Substitutions in a nanobody against a TrkA C-terminal domain

The target is a TrkA C-terminal domain-containing protein from Actinomycetes.

Target sequence: MGERVAHRVTGRMLDFIEFEDDYAMVKTRAPAEAVGMPLDQSRLRSKYGVTVVGVKRPGEGFSYATADTVINRGDVVILAGRTSEVERVADLT

Starting nanobody, numbered sequentially like the target: QVQLQESGGGLVQPGGSLRLSCAASGFTSNILLMRWYRQAPGEEREFVAFIDIATQFTNYADSVKGRFTISRDNGKNTLYLQMNSLKPEDTAVYFCVAWDLSLRSSWGQGTQVTVSS

The predicted pose of the binder on its target:
């Protein structure tokens, strides 16, 4: 099915898509602990098992994240990973 | 924004193989995730396999694990599903689906796979 599930977790305008195979994607504010460094040096994957797959600068559209991408304060990111870990990280920000 | 077209379906005997293709066009640089789904007559659409474009992570439904392989052609925007050891239970319309950076889905029209003796 690939049913999209809109989570009204916080009433934000951010979207959450949950898949039936324990995988999810969410738009959320940039996690503070990943700001200011290249993504391959952040601890998001090793600590939470989530990957930043997209980044939106204020005033711009979304673009792919790469290992060299540096997240700035004020950025919106797309996180991907296991549903429970994506939810945890989205709730922390 | 993204247009998807499946091909490669057909009639095959049990134990046979097919390779499905999904050609993506349009704003393909915005694709985050691609999935194969299938739907048999009178049944709900069922997840088959996915690939995360950014990480190359793949996963499969238990019913196809070990028999099906999802892959992608770098730079050609084509998704494949190699289906081996096909069973009558695999008979379905197979759909290619993409999610973009806006978290919107785009669906192909589907390609019929029929496994029968």
């Amino acid at each position: 099915m690939g049913e999209r599930v809109a989570h009204r977790v916080t009433g934000r305008m951010l979207d959450f898509i949950e898949f039936e195979d324990d995988y999810a994607m969410v738009k959320t504010r940039a996690p503070a602990e990943a700001v200011g460094m290249p993504l391959d040096q952040s601890r998001l994957r090793s600590k939470y098992g989530v990957t930043v797959v997209g980044v939106k600068r204020p005033g711009e559209g979304f673009s792919y994240a790469t290992a060299d991408t540096v997240i700035n304060r004020g950025d919106v990111v797309i996180l991907a990973g296991r549903t429970s870990e994506v939810e945890r990280v989205a709730d922390l920000t | 924004q993204v247009q998807l077209q499946e091909s490669g379906g057909g009639l095959v005997q049990p134990g046979g193989s097919l390779r499905l293709s999904c050609a993506a066009s349009g704003f393909t640089s915005n694709i985050l995730l691609m999935r194969w789904y299938r739907q048999a007559p009178g049944e709900e659409r069922e997840f088959v396999a996915f690939i995360d474009i950014a990480t190359q992570f793949t996963n499969y439904a238990d019913s196809v694990k070990g028999r099906f392989t999802i892959s992608r052609d770098n730079g050609k925007n084509t998704l494949y599903l190699q289906m081996n050891s096909l069973k009558p239970e695999d008979t379905a319309v197979y759909f290619c689906v993409a999610w973009d950076l806006s978290l919107r889905s785009s669906w192909g029209q589907g390609t019929q796979v029929t496994v029968s003796s």

Nothing here rests on measurement; every structure and every effect on binding is a prediction.

The binder bearing L103N is predicted to stick to the target far worse than the starting nanobody, our initial working design. Leu103, in CDR3, rests against the target's Asp15, Ile17, Met25, Lys27 and Ile78, while the mutant has no reliable pose. Asparagine is similar in size but polar, and probably suits this largely greasy patch poorly.

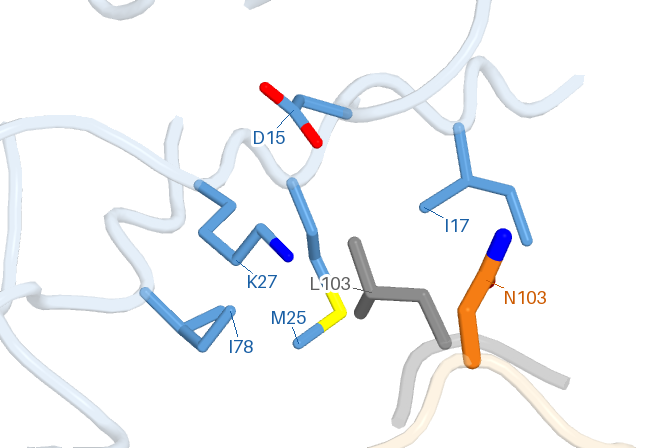
L103N beside target Asp15, Ile17, Met25, Lys27 and Ile78, with the old side chain gray, the new one orange and target residues blue. Throughout, dashed lines are the polar contacts of just the one model drawn; some don't hold up in repeat predictions, and the text doesn't count them.

As a result of L32F/A54R/T55A, predicted affinity holds. In CDR1, Phe32 keeps the leucine's contacts with target Met25 and Val53 but loses Ile78. In CDR2, Arg54 trades packing on target Val53 for a hydrogen bond to the Ala65 backbone, and Ala55 lets go of Thr51. Gains, including some elsewhere, may offset losses. The working design stays.

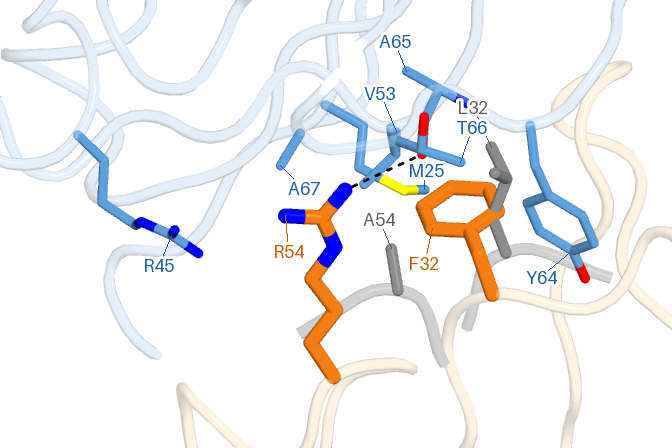
L32F and A54R near target Met25, Val53, Tyr64 and Ala65.

With L103G in place, modelled binding is far weaker than for the working design, and no dependable pose emerges. Glycine removes the side chain that lay on target Ile17, Met25 and Ile78, and it loosens the loop. Either effect could contribute.

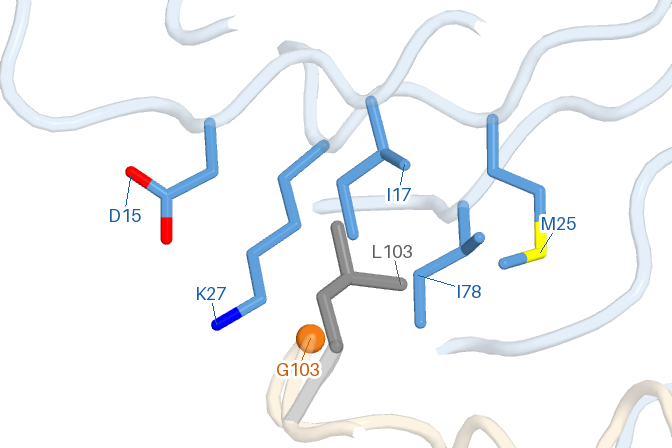
L103G laid onto the earlier design's pose, near target Ile17, Met25 and Ile78.

Should W99T be made, recognition of the target is expected to continue essentially unaltered. Trp99 in CDR3 covers target Ile17, Phe19 and Met25; threonine reaches only Phe19. Binder Arg35 loses its salt bridge to target Asp21, while Asn59 gains a hydrogen bond there. The large ring seems dispensable, but the substitution is not kept.

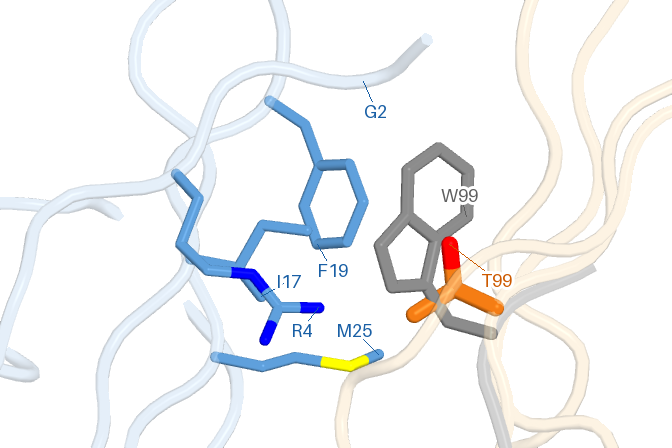
W99T beside target Ile17, Phe19 and Met25.

The binder bearing N59P is predicted to hold the target about as well as the working design, which stays. Asparagine and proline alike only graze target Asp21, so this CDR2 position probably contributes little.

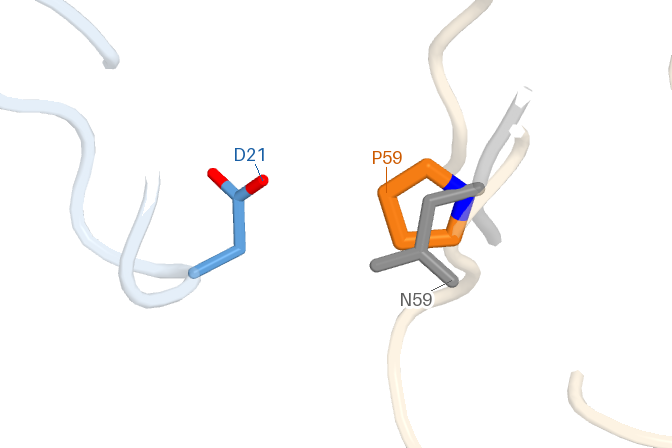
N59P beside target Asp21.

As a result of R35Y, computed affinity drops sharply, leaving no trustworthy pose. Arg35 in CDR1 packs on target Phe19 and forms a salt bridge with Asp21. Tyrosine puts a rigid, neutral ring in place of a flexible, charged chain. Since W99T loses that bridge without harm, poor fit may matter as well as charge.

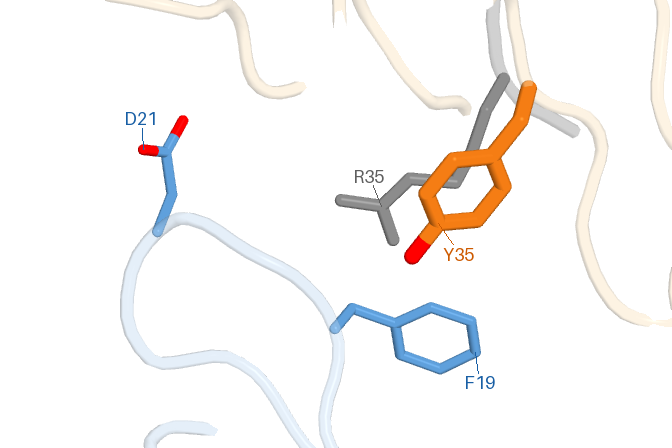
R35Y beside target Phe19 and Asp21.

With L32N/L33Y/L101F in place, predicted binding is far weaker, and the mutant finds no convincing pose. Leu32 packs on target Met25, Val53 and Ile78, Leu33 on Phe19 and Met25, and CDR3's Leu101 on Phe62 and Ser63. Added polarity or bulk could disturb this hydrophobic packing, but no single substitution can be blamed.

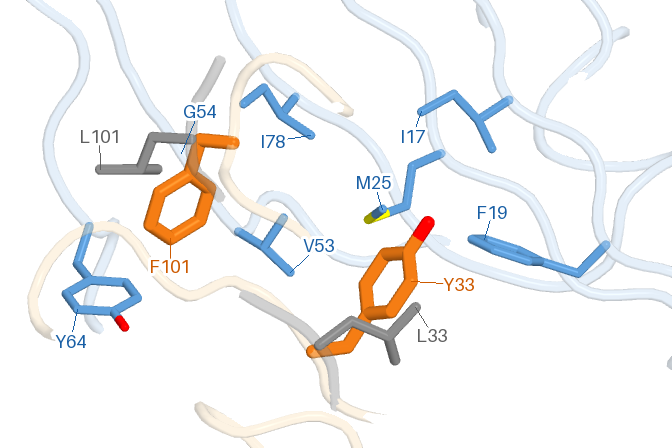
L33Y and L101F laid onto the earlier design's pose, near target Phe19, Met25, Val53 and Tyr64.

Should A54V be made, recognition is expected to improve. Ala54 touches only target Val53, whereas valine keeps that contact and also reaches Tyr64. Its two additional methyl groups plausibly cover nonpolar surface that alanine leaves open. This mutant becomes the working design.

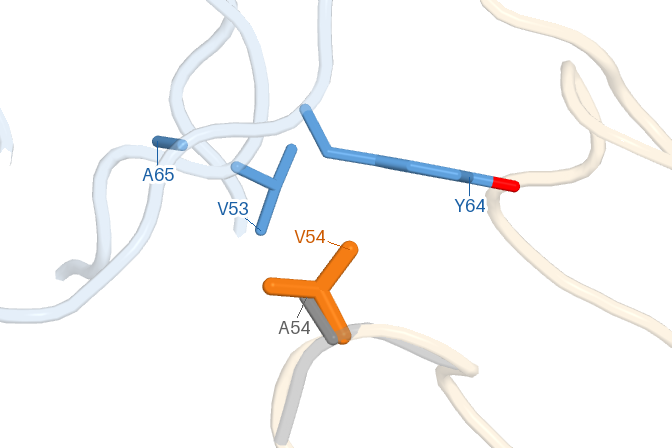
A54V beside target Val53, Tyr64 and Ala65.

The binder bearing L32F is predicted to stick about as well as the new working design. Leu32 now contacts target Met25, Val53, Tyr64 and Ile78, and phenylalanine retains only the first two. Binder Leu101 picks up target Val53 and Tyr64, perhaps compensating. The ring brings no net benefit, and leucine stays.

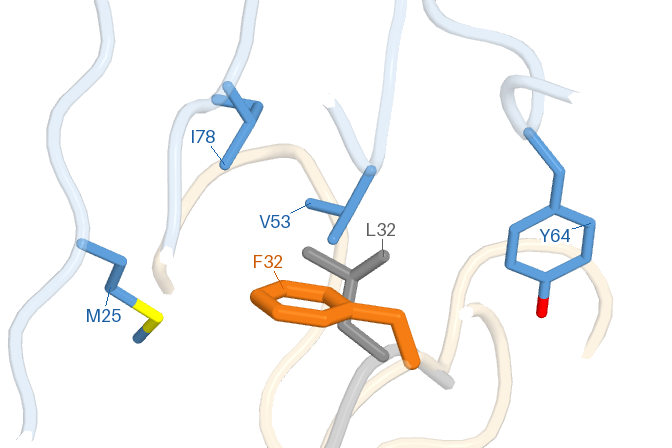
L32F among target Met25, Val53, Tyr64 and Ile78.

As a result of L103V, predicted affinity falls steeply, and the pose becomes uncertain. In the working design, Leu103 packs on target Ile17, Met25, Lys27 and Ile78, and its backbone hydrogen-bonds to Arg4. Valine is hydrophobic too, but shorter and branched close to the backbone, which suggests that reach and shape also count.

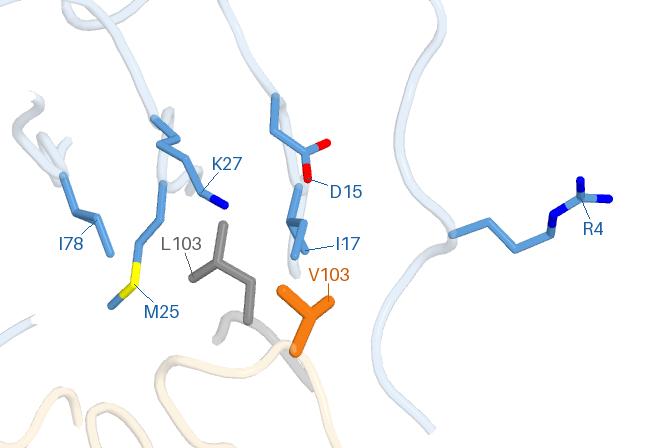
L103V near target Arg4, Ile17, Met25, Lys27 and Ile78.

With L103F in place, modelled binding is stronger than for the working design. Phenylalanine keeps the leucine's four packing partners and adds target Arg4, Asp15, Phe16 and Val26, although this position's backbone hydrogen bond goes. Binder Leu101 gains one to target Lys27. The broad ring probably fills the site more completely, and it joins Val54 in the working design.

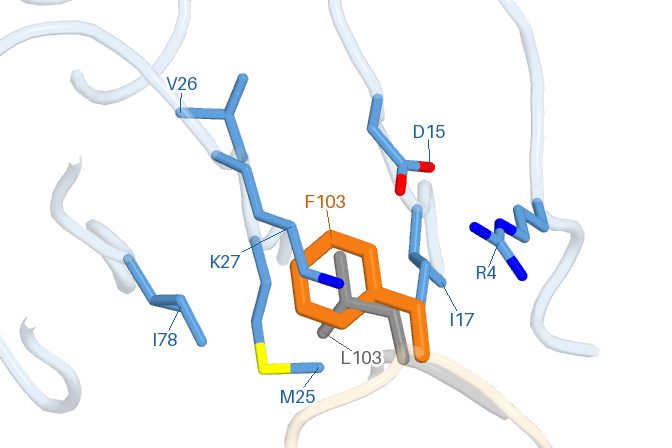
L103F among target Arg4, Asp15, Ile17, Met25, Val26, Lys27 and Ile78.

Should S29D/S102L/F103E be made, recognition is expected to deteriorate severely, with no credible pose. Ser29 in CDR1 and Ser102 in CDR3 hydrogen-bond through their backbones to target Tyr64 and Arg4, respectively, and such bonds need no particular side chain. The likeliest cause, though untested alone, is glutamate replacing the ring against target Ile17, Met25 and Ile78.

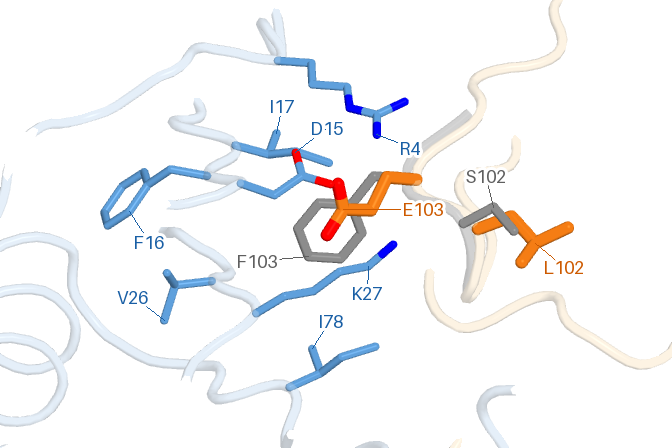
F103E and S102L laid onto the earlier design's pose, near target Arg4, Ile17, Lys27 and Ile78.

The binder bearing F57V/L101I/F103K is predicted to stick far worse and cannot be placed with confidence. The substitutions remove a CDR2 ring from target Tyr23, reshape the side chain on Phe62, Ser63 and Tyr64, and put a positive charge near Lys27 and Arg4. Lysine at 103 is a plausible culprit, but the effects cannot be separated.

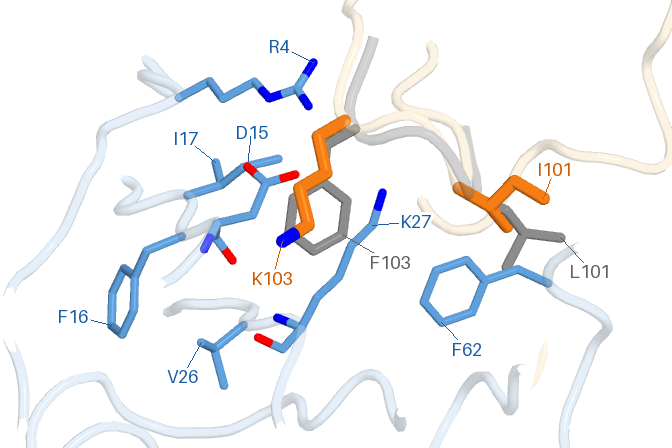
F103K and L101I laid onto the earlier design's pose, near target Arg4, Ile17, Lys27 and Phe62.

As a result of F103S, computed affinity decreases greatly, and no reliable pose remains. Small, polar serine presumably cannot replace the ring's packing across target Phe16, Ile17, Met25, Val26 and Ile78. Here the loss traces to position 103 alone.

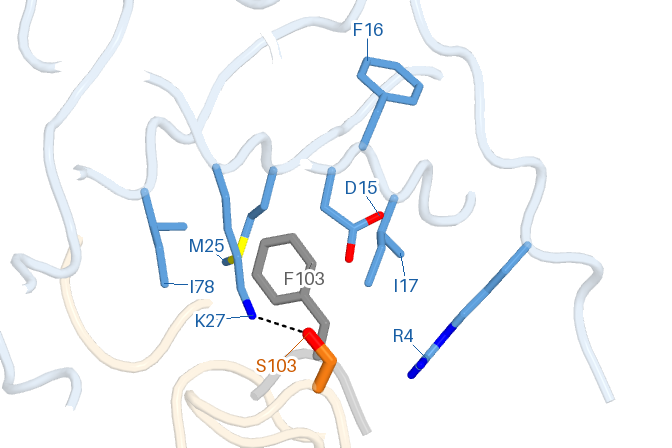
F103S near target Phe16, Ile17, Met25, Lys27 and Ile78.

With V54S/L101Y/F103Y in place, predicted binding is far weaker and the pose is unresolved. Each substitution brings a hydroxyl to a nonpolar contact: position 54 on target Val53 and Tyr64, 101 on Phe62 and Tyr64, and 103 on Ile17 and Met25. Burying a hydroxyl without a partner is costly, which may explain the result, though none is tested separately.

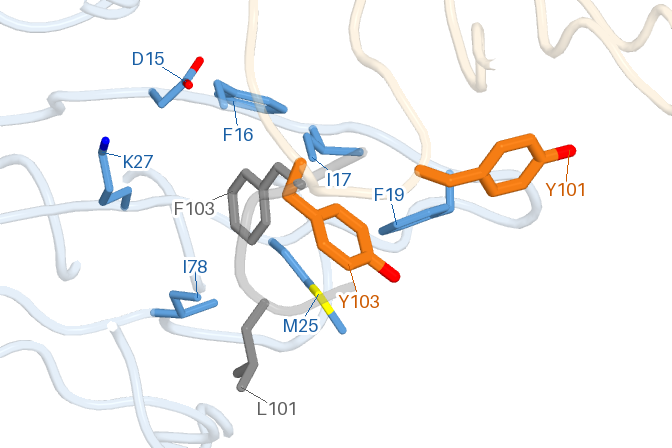
F103Y and L101Y near target Ile17, Phe19, Met25, Lys27 and Ile78.

Should I53V be made, recognition is expected to stay about the same. The binder's Ile53, in CDR2, only brushes target Tyr64, as does valine, so trimming one methyl group apparently matters little. Isoleucine is retained.

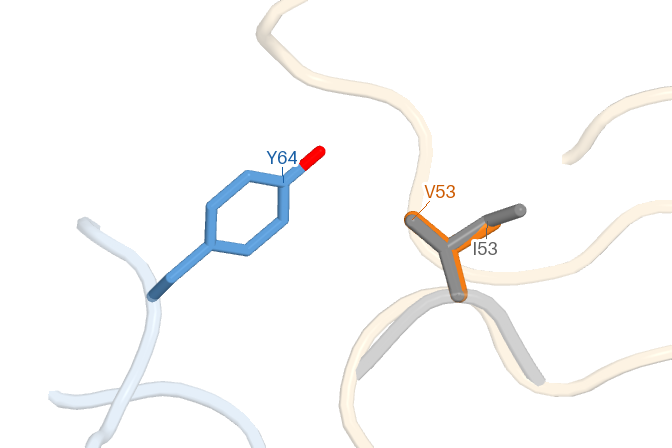
I53V beside target Tyr64.

The binder bearing W99D is predicted to stick far worse than the working design. Trp99 here packs on target Gly2, Ile17 and Phe19, and aspartate keeps only Phe19. The pose shifts, and binder Arg35 loses its salt bridges to target Glu20 and Asp21. Because threonine was tolerated earlier, the trouble is probably a negative charge beside a hydrophobic and acidic surface, more than the missing bulk.

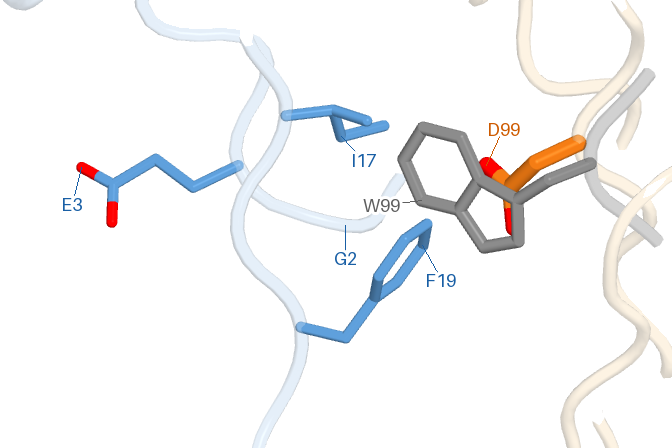
W99D near target Gly2, Glu3, Ile17 and Phe19.

As a result of D52I/L101F/S102E, predicted affinity increases. In CDR2, Ile52 replaces a hydrogen bond to target Tyr23 with packing. Phe101 keeps the leucine's contacts with target Lys27, Phe62, Ser63 and Tyr64 and adds Ile78. Glu102 preserves the backbone hydrogen bond to target Arg4, with no salt bridge seen. Added hydrophobic packing may outweigh a few contacts lost elsewhere, but the credit belongs to the set, and all three substitutions are kept.

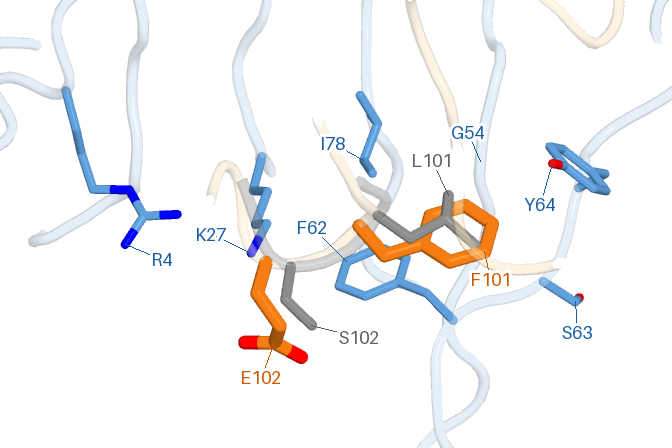
L101F and S102E near target Arg4, Lys27, Phe62, Tyr64 and Ile78.

The best design overall carries D52I/A54V/L101F/S102E/L103F. It is predicted to bind far better than the starting nanobody, with a confidently modelled interface.

Final sequence: QVQLQESGGGLVQPGGSLRLSCAASGFTSNILLMRWYRQAPGEEREFVAFIIIVTQFTNYADSVKGRFTISRDNGKNTLYLQMNSLKPEDTAVYFCVAWDFEFRSSWGQGTQVTVSS

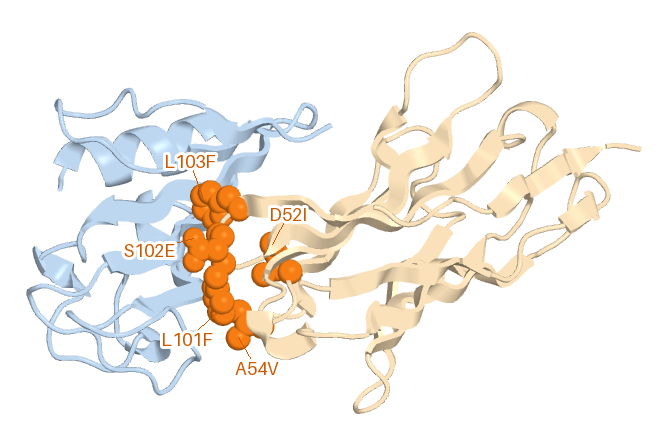
The final complex, with the target pale blue, the binder pale orange and side chains that differ from the start as orange spheres.

The predictions favor, above all, a large hydrophobic side chain at binder position 103, against the target's strand residues Ile17, Met25 and Ile78. Phenylalanine does best and leucine serves, while valine, glycine, serine and asparagine each cost heavily. Glutamate, lysine and tyrosine appear there only in poorly scoring combinations.

Around that anchor, they favor valine at 54 against target Val53 and Tyr64, and arginine at 35 between target Phe19 and Asp21. The best design also keeps Leu32 and Leu33 on target Met25 and has Ile52 on Tyr23, Phe101 on the loop from Phe62 to Tyr64, and Glu102 by Arg4, though those last three are supported only together. Binder positions 53 and 59 accept the substitutions tried, and 99 accepts threonine. The choices to avoid are small or polar residues at 103, tyrosine at 35 and aspartate at 99.